The target was a biotin-dependent enzyme from Pseudomonadota.

Target sequence: MIPVVIPADLWEGEIEGAVSAWLFADGDAVRAGDLIAEVMVEKTSFDVTAPAAGILRIRVPAEQPFKRGSIIAAIA

Starting nanobody, numbered sequentially along the chain: QVQLVETGGGLVQAGGSLRLSCAASGNIRSFDLLGWYRQAPGKQRELVAAILKTGDLDYADSVQGRFTISRDNAKNAVYLQMNSLTPEDTAVYFCNALKVNPANMSVLGNYWGQGTQVTVSS

In silico complex, binder last:
């Protein structure tokens, strides 16, 4: 299992991000490098790719706020 | 190249406590996640506890309130205090460090220790 960690350096301060779209569903198979989510922070978007091949386990649903540096999913 | 070495595993009776230590050869402040995983026989390895780069802590539901992860930056070490142990906690425990490239979110490094056995008898 490899956690999908949003790097703490991706933005600064205490502002929270949110997943604007999950491009795969919970339980879907993904390959390393697949675009799995888009994260939005103050009108800036960031692409999230799968760190490994495996089964996507979504931890943070779309539109739920999360702090920078958080785990939002895992690849099992 | 980062090396991680776990110590502190052993045999303990149910209700007992153990403290695991993980010594790192690299600067632990630079990792996006420092964590403890465990793997019981016939089961998949699972994340038990993590320290995120922000200092926030994350725990599996099954250990919340019983286990405490901490780090000592001066000693370059990560610890897992395990209290109120049950036989279901029996597993090999692995220290892990993950570094992610903030420019493209790819994994720059995913480092594992060799593991330490924890056995909880009833």
């Amino acid at each position: 299992m490899i956690p999908v960690v949003i790097p703490a350096d991706l933005w600064e301060g205490e502002i929270e991000g949110a997943v604007s779209a999950w491009l795969f569903a919970d339980g879907d198979a993904v390959r390393a490098g697949d675009l799995i989510a888009e994260v939005m922070v103050e009108k800036t978007s960031f692409d999230v790719t799968a760190p490994a091949a495996g089964i996507l386990r979504i931890r943070v649903p779309a539109e739920q706020p999360f702090k920078r540096g958080s785990i939002i999913a895992a690849i099992a | 190249q980062v090396q991680l070495v776990e110590t502190g595993g052993g045999l303990v009776q149910a209700g007992g406590s153990l403290r695991l230590s993980c010594a790192a050869s690299g600067n632990i402040r630079s990792f996006d996640l420092l964590g403890w995983y465990r793997q019981a026989p016939g089961k998949q390895r699972e994340l038990v506890a993590a320290i995120l780069k922000t200092g926030d802590l994350d725990y599996a539901d099954s250990v919340q309130g019983r286990f405490t992860i901490s780090r000592d930056n001066a000693k370059n070490a990560v610890y897992l205090q395990m209290n109120s142990l049950t036989p279901e906690d029996t597993a090999v425990y692995f220290c892990n460090a993950l570094k992610v490239n903030p420019a493209n979110m790819s994994v720059l490094g995913n480092y594992w220790g060799q593991g330490t056995q924890v056995t909880v008898s009833s």

Every structure and every effect on binding described here was computed rather than measured.

## Mutant 1: D58Y, P102R and V107I

Together, D58Y in the nanobody's CDR2 and P102R and V107I in its CDR3 were predicted to improve binding greatly. Position 58 traded a salt bridge with target R59 for packing against target R59 and I71. R102 kept proline's contact with target P7, reached target L10 and formed a salt bridge with target D9. I107, like valine, rested on target P51.

Elsewhere, the binder's framework residues Y37 and L47 engaged target M1, and its N104 gained a backbone hydrogen bond with target T49. No single edit could be credited, and all three went forward in the reference, the best design so far.

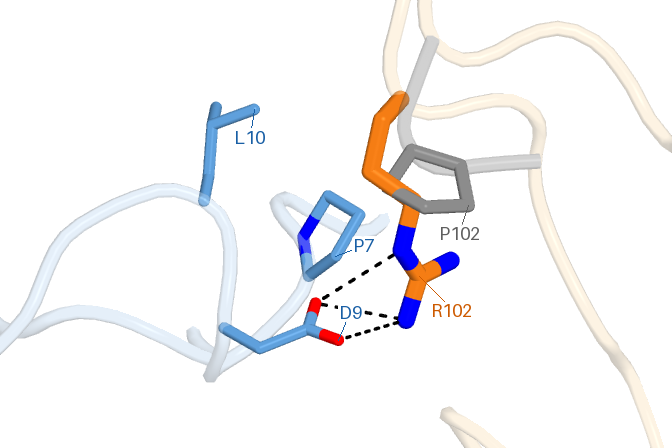
P102R beside target P7, D9 and L10, with the old side chain gray, the new one orange and the target residues blue. In every panel, a dashed line is a polar contact in that particular model; the text follows the consensus of the predictions, so the two can differ.

## Mutant 2: R102Y

R102Y was predicted to impair binding severely. Arginine had lain against target P7 and L10 while pairing with D9, whereas the tyrosine mutant could not be placed reliably on the target. A neutral ring cannot form that salt bridge, which may explain the loss.

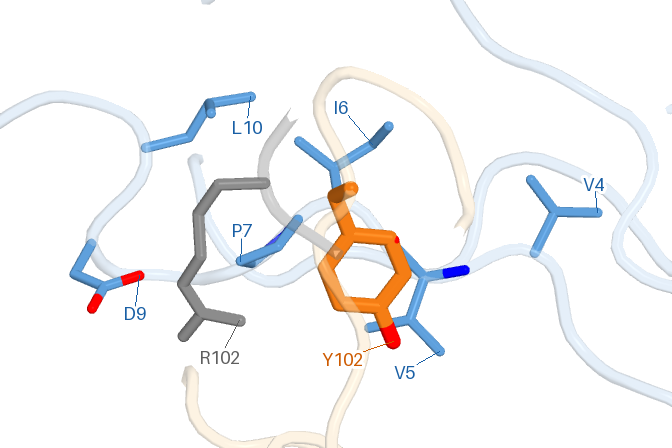
R102Y laid onto the reference pose, near target P7, D9 and L10.

## Mutant 3: K53L

The predicted effect of K53L, in CDR2, was positive. Lysine had packed against target A8 and leucine only grazed it, so the contacts did not explain the gain. This mutant became the reference.

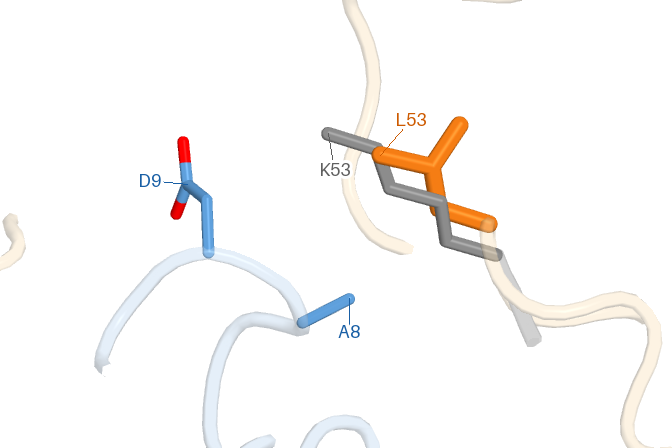
K53L beside target A8 and D9.

## Mutant 4: N104L

With N104L in CDR3, the nanobody was predicted to bind far worse. Asparagine had packed against target T49 and hydrogen-bonded to it through the binder's backbone, but leucine gave no dependable model of the complex. Leucine has the same backbone groups, so asparagine perhaps favored the loop shape that presented them.

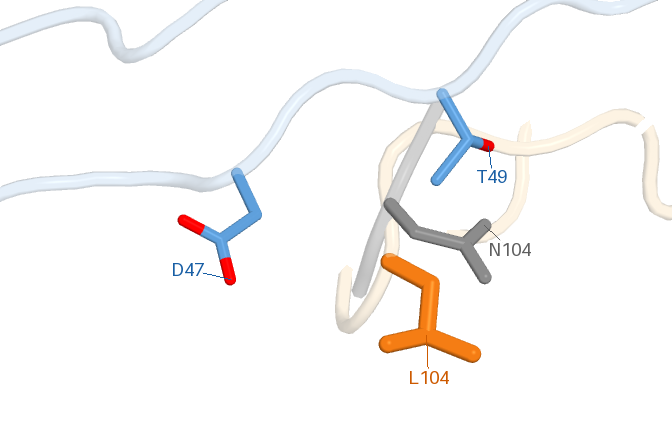
N104L beside target D47 and T49.

## Mutant 5: I107L

I107L was predicted to be neutral, and the reference kept isoleucine. Both isomers packed against target P51, suggesting that the exact branching mattered little. Binder L98 gained packing on target P3 and binder D32 lost its close approach to the like-charged target D9, with no net benefit.

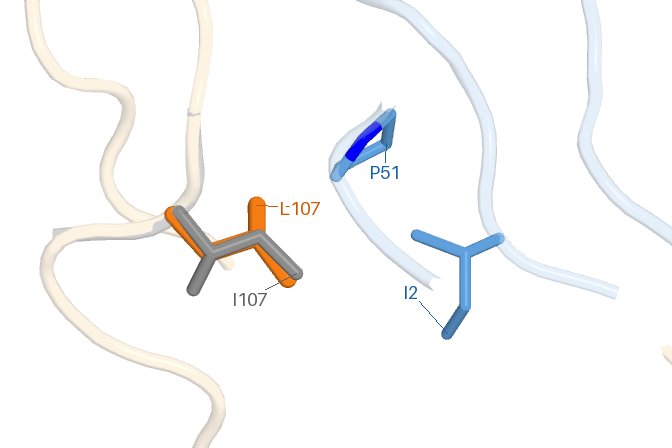
I107L beside target I2 and P51.

## Mutant 6: D32N, L98F and N104H

Combining D32N in CDR1 with L98F and N104H in CDR3 was predicted to be highly damaging. In the reference, D32 sat near target D9, L98 brushed target P3 and V5, and N104 held target T49. The mutant had no trustworthy bound arrangement. Removing a charge repulsion could help in principle, but the individual effects could not be separated.

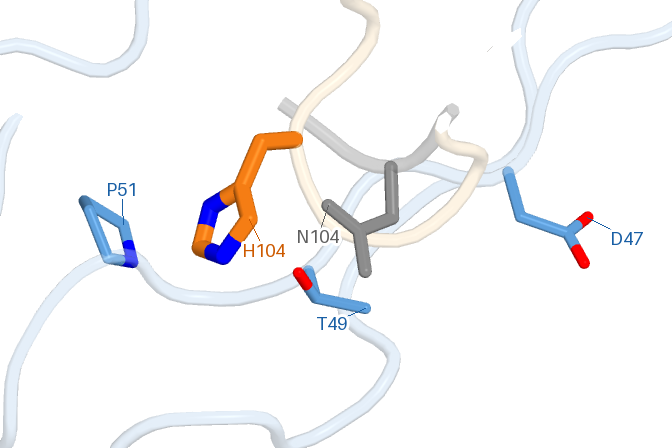
N104H beside target D47, T49 and P51.

## Mutant 7: I107K

I107K had a strongly negative predicted effect. Isoleucine's packing on target P51 gave way to a lysine with no lasting contact. The binder also lost N104's hydrogen bonds to target T49 and M105's contact with target I6, although S106 gained a backbone hydrogen bond to target T49 and L98 packed on target P3. A charged side chain probably suited the nonpolar proline ring poorly and unsettled the neighboring loop.

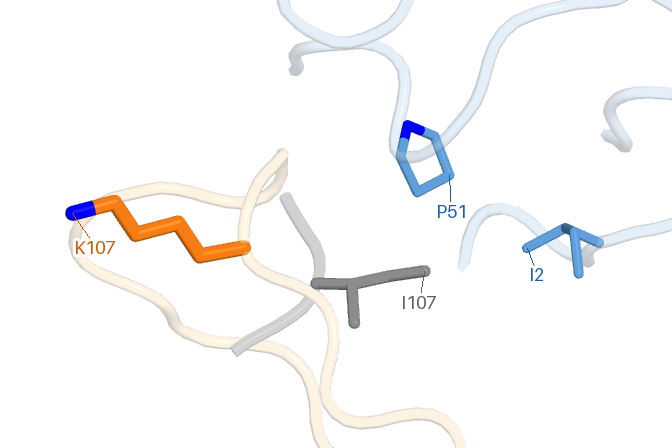
I107K beside target I2 and P51.

## Mutant 8: N104M

N104M was predicted to be very deleterious. In place of asparagine's defined contacts with target T49, the whole binding mode became uncertain. Flexible, unbranched methionine fared like leucine, suggesting that the trouble went beyond one awkward side-chain shape.

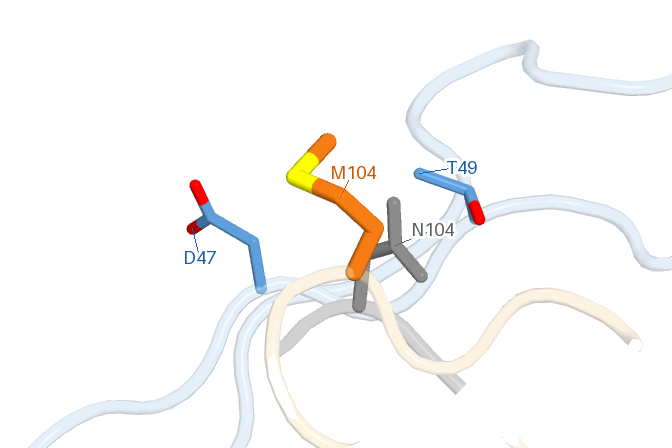
N104M beside target D47 and T49.

## Mutant 9: S106D

The CDR3 edit S106D was predicted to impair binding sharply. Serine had only skimmed target T49, yet with aspartate the nanobody could not be positioned with confidence. So light a contact explained little, though a larger, charged group may have fitted poorly beside the target strand.

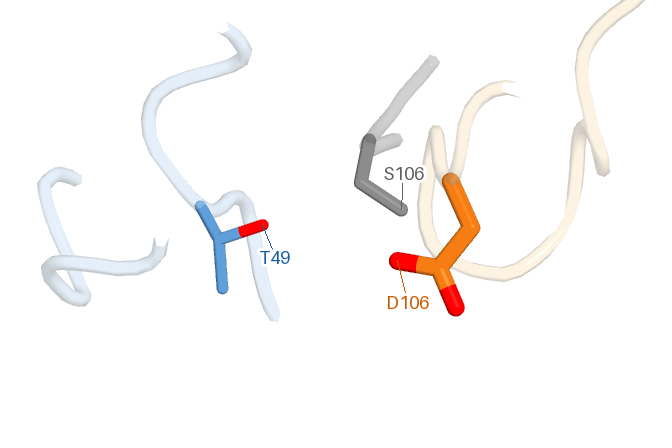
S106D laid onto the reference pose, near target T49.

## Mutant 10: R102H

The R102H mutant was predicted to bind much worse. Histidine kept the packing on target P7 and L10 and touched D9, but a hydrogen bond replaced the salt bridge. Added packing by binder D32 on target P7 and binder L53 on target A8 did not compensate. Histidine, like tyrosine, is mostly uncharged at neutral pH, so both results pointed to a role for arginine's charge.

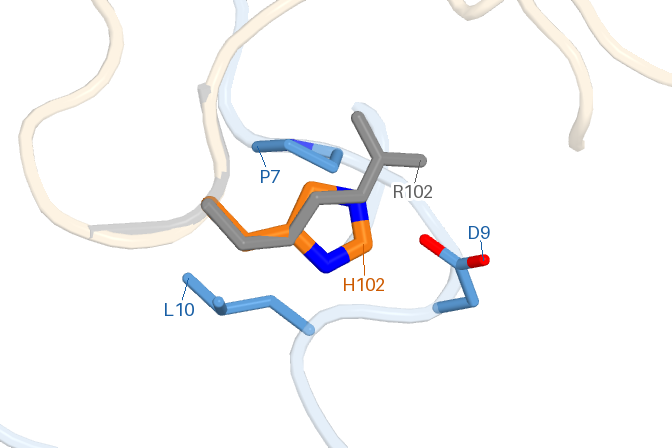
R102H beside target P7, D9 and L10.

## Mutant 11: L98Y

L98Y was predicted to be strongly damaging. Leucine had made only glancing contact with target P3 and V5, while tyrosine packed on both and hydrogen-bonded to the P3 backbone. Binder D32 also no longer sat close to target D9. These apparently favorable changes did not account for the result, a reminder that more contact need not mean better predicted binding.

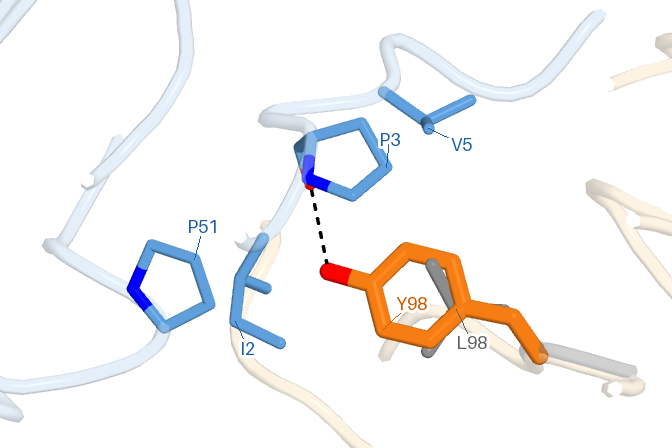
L98Y beside target I2, P3, V5 and P51.

## Mutant 12: Y58S

The predicted effect of Y58S was negative. Serine made a hydrogen bond to target R59 but gave up tyrosine's packing against target R59 and I71, while binder D32 picked up contact with target P7. A broad aromatic surface seemed to be worth more here than a small polar group.

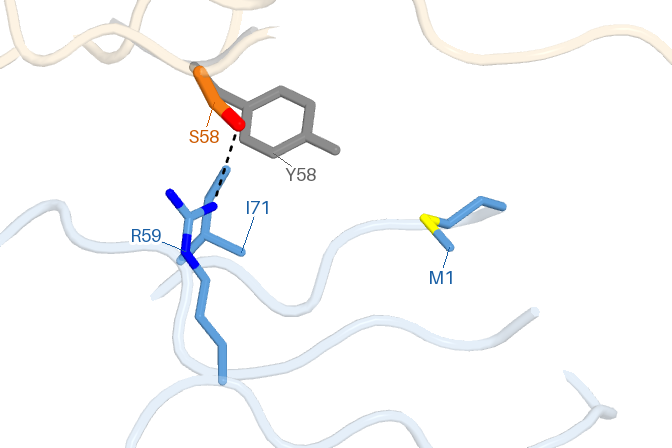
Y58S beside target M1, R59 and I71.

## Mutant 13: N104I

N104I was predicted to impair binding heavily. No reliable complex emerged to compare with asparagine's hold on target T49. Isoleucine branches next to the backbone and disfavors some turn conformations open to asparagine, which fitted the idea that loop shape mattered.

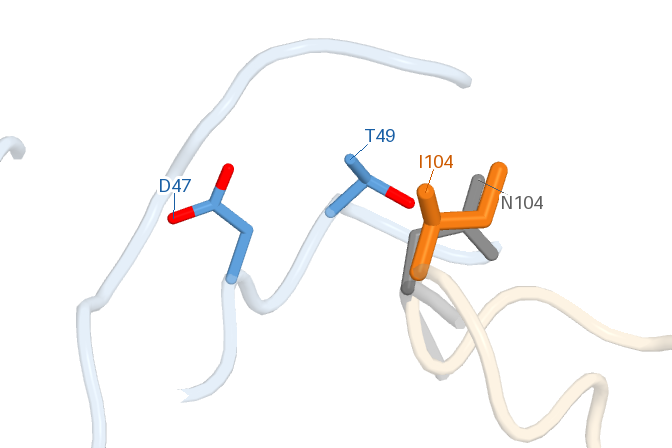
N104I beside target D47 and T49.

## Mutant 14: L98H, V100Q and N104V

The CDR3 edits L98H, V100Q and N104V were jointly predicted to be highly deleterious. L98 had lightly touched target P3 and V5, V100 had packed on target P7, and N104 had bonded to target T49. The mutant's placement was too uncertain to assign new contacts. Losing asparagine may have been enough, given the single edits at 104, but the other two could also have contributed.

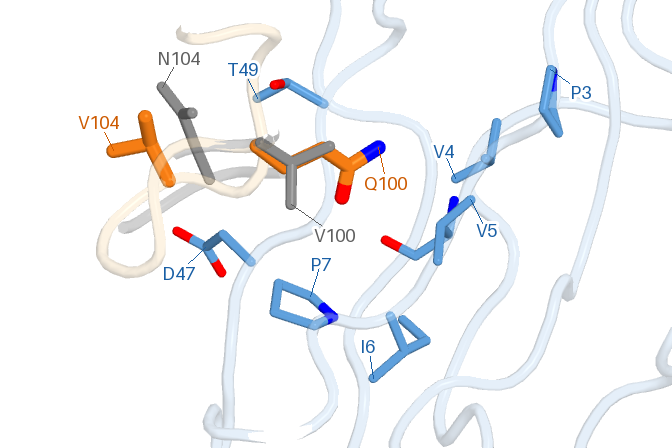
N104V and V100Q with target P3 through P7, D47 and T49.

## Mutant 15: M105N

With M105N in CDR3, the nanobody was predicted to bind far worse. Methionine had nestled among target I6, P7, L10 and V48, and its replacement left no convincing bound model. Asparagine was probably too short and polar for that hydrophobic patch.

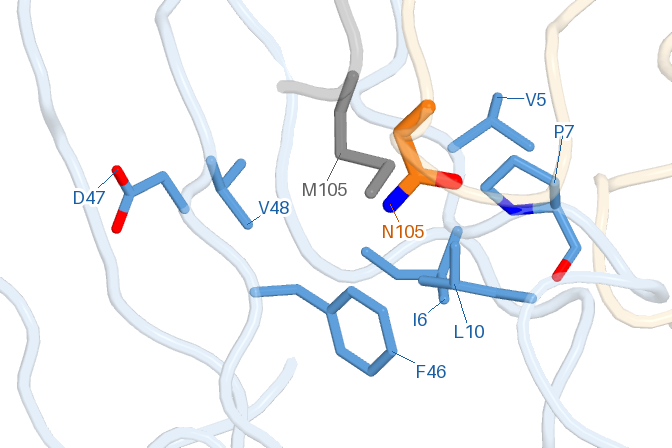
M105N laid onto the reference pose, near target I6, P7, L10 and V48.

## Mutant 16: D56Y

The CDR2 edit D56Y was predicted to be highly advantageous. Aspartate's salt bridge with target K67 disappeared, but tyrosine packed on target S70 and I71 and hydrogen-bonded to target R59 and the I71 backbone. Binder L52 gained packing on target G69, binder T54 bonded to that glycine's backbone, and binder L47 reached target P3.

A ring with a polar tip seemed to suit this mixed surface better than a lone charge pair. The mutant became the reference.

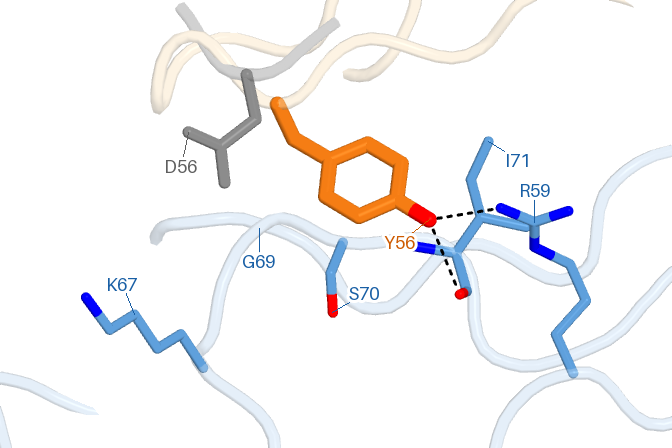
D56Y beside target R59, K67, G69, S70 and I71.

## Mutant 17: I107V

I107V was predicted to be tolerated, with essentially no change, so the reference kept isoleucine. The smaller valine still packed on target P51. Because this restored the starting residue, it suggested that V107I had added little to the first mutant.

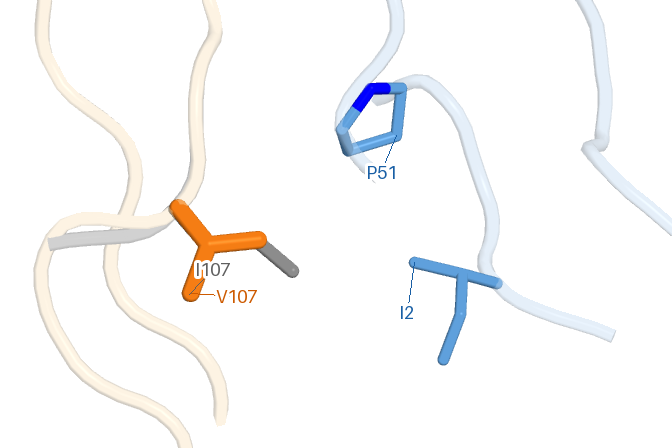
I107V beside target I2 and P51.

## What this target wants from a binder

The best design was mutant 16, which carried K53L, D56Y, D58Y, P102R and V107I. It was predicted to bind far better than the starting nanobody, and its interface was modelled with confidence.

Final sequence: QVQLVETGGGLVQAGGSLRLSCAASGNIRSFDLLGWYRQAPGKQRELVAAILLTGYLYYADSVQGRFTISRDNAKNAVYLQMNSLTPEDTAVYFCNALKVNRANMSILGNYWGQGTQVTVSS

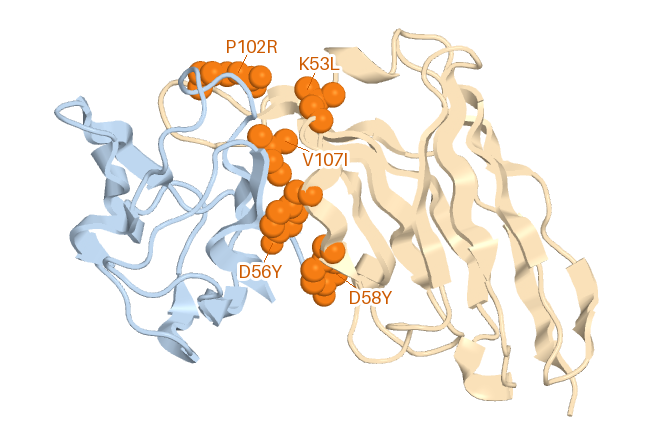
The whole final complex, with the target pale blue, the binder pale orange and the side chains that differ from the start as orange spheres.

In CDR2, the predictions favored tyrosines at 56 and 58, which in the final model together covered target M1, R59, S70 and I71. They also preferred leucine to lysine at 53, for reasons the contacts left unclear. In CDR3, they favored positively charged arginine at 102 opposite target D9, asparagine at 104 beside target T49, and hydrophobic methionine at 105 against target I6, P7, L10 and V48. At 107, valine, leucine and isoleucine served about equally against target P51.

The predictions argued against replacing N104, swapping R102 for a neutral ring, or putting a small polar residue at 58 or 105. They also disfavored lysine at 107, as well as aspartate at 106 and tyrosine at 98, even though the original residues at those last two positions hardly touched the target.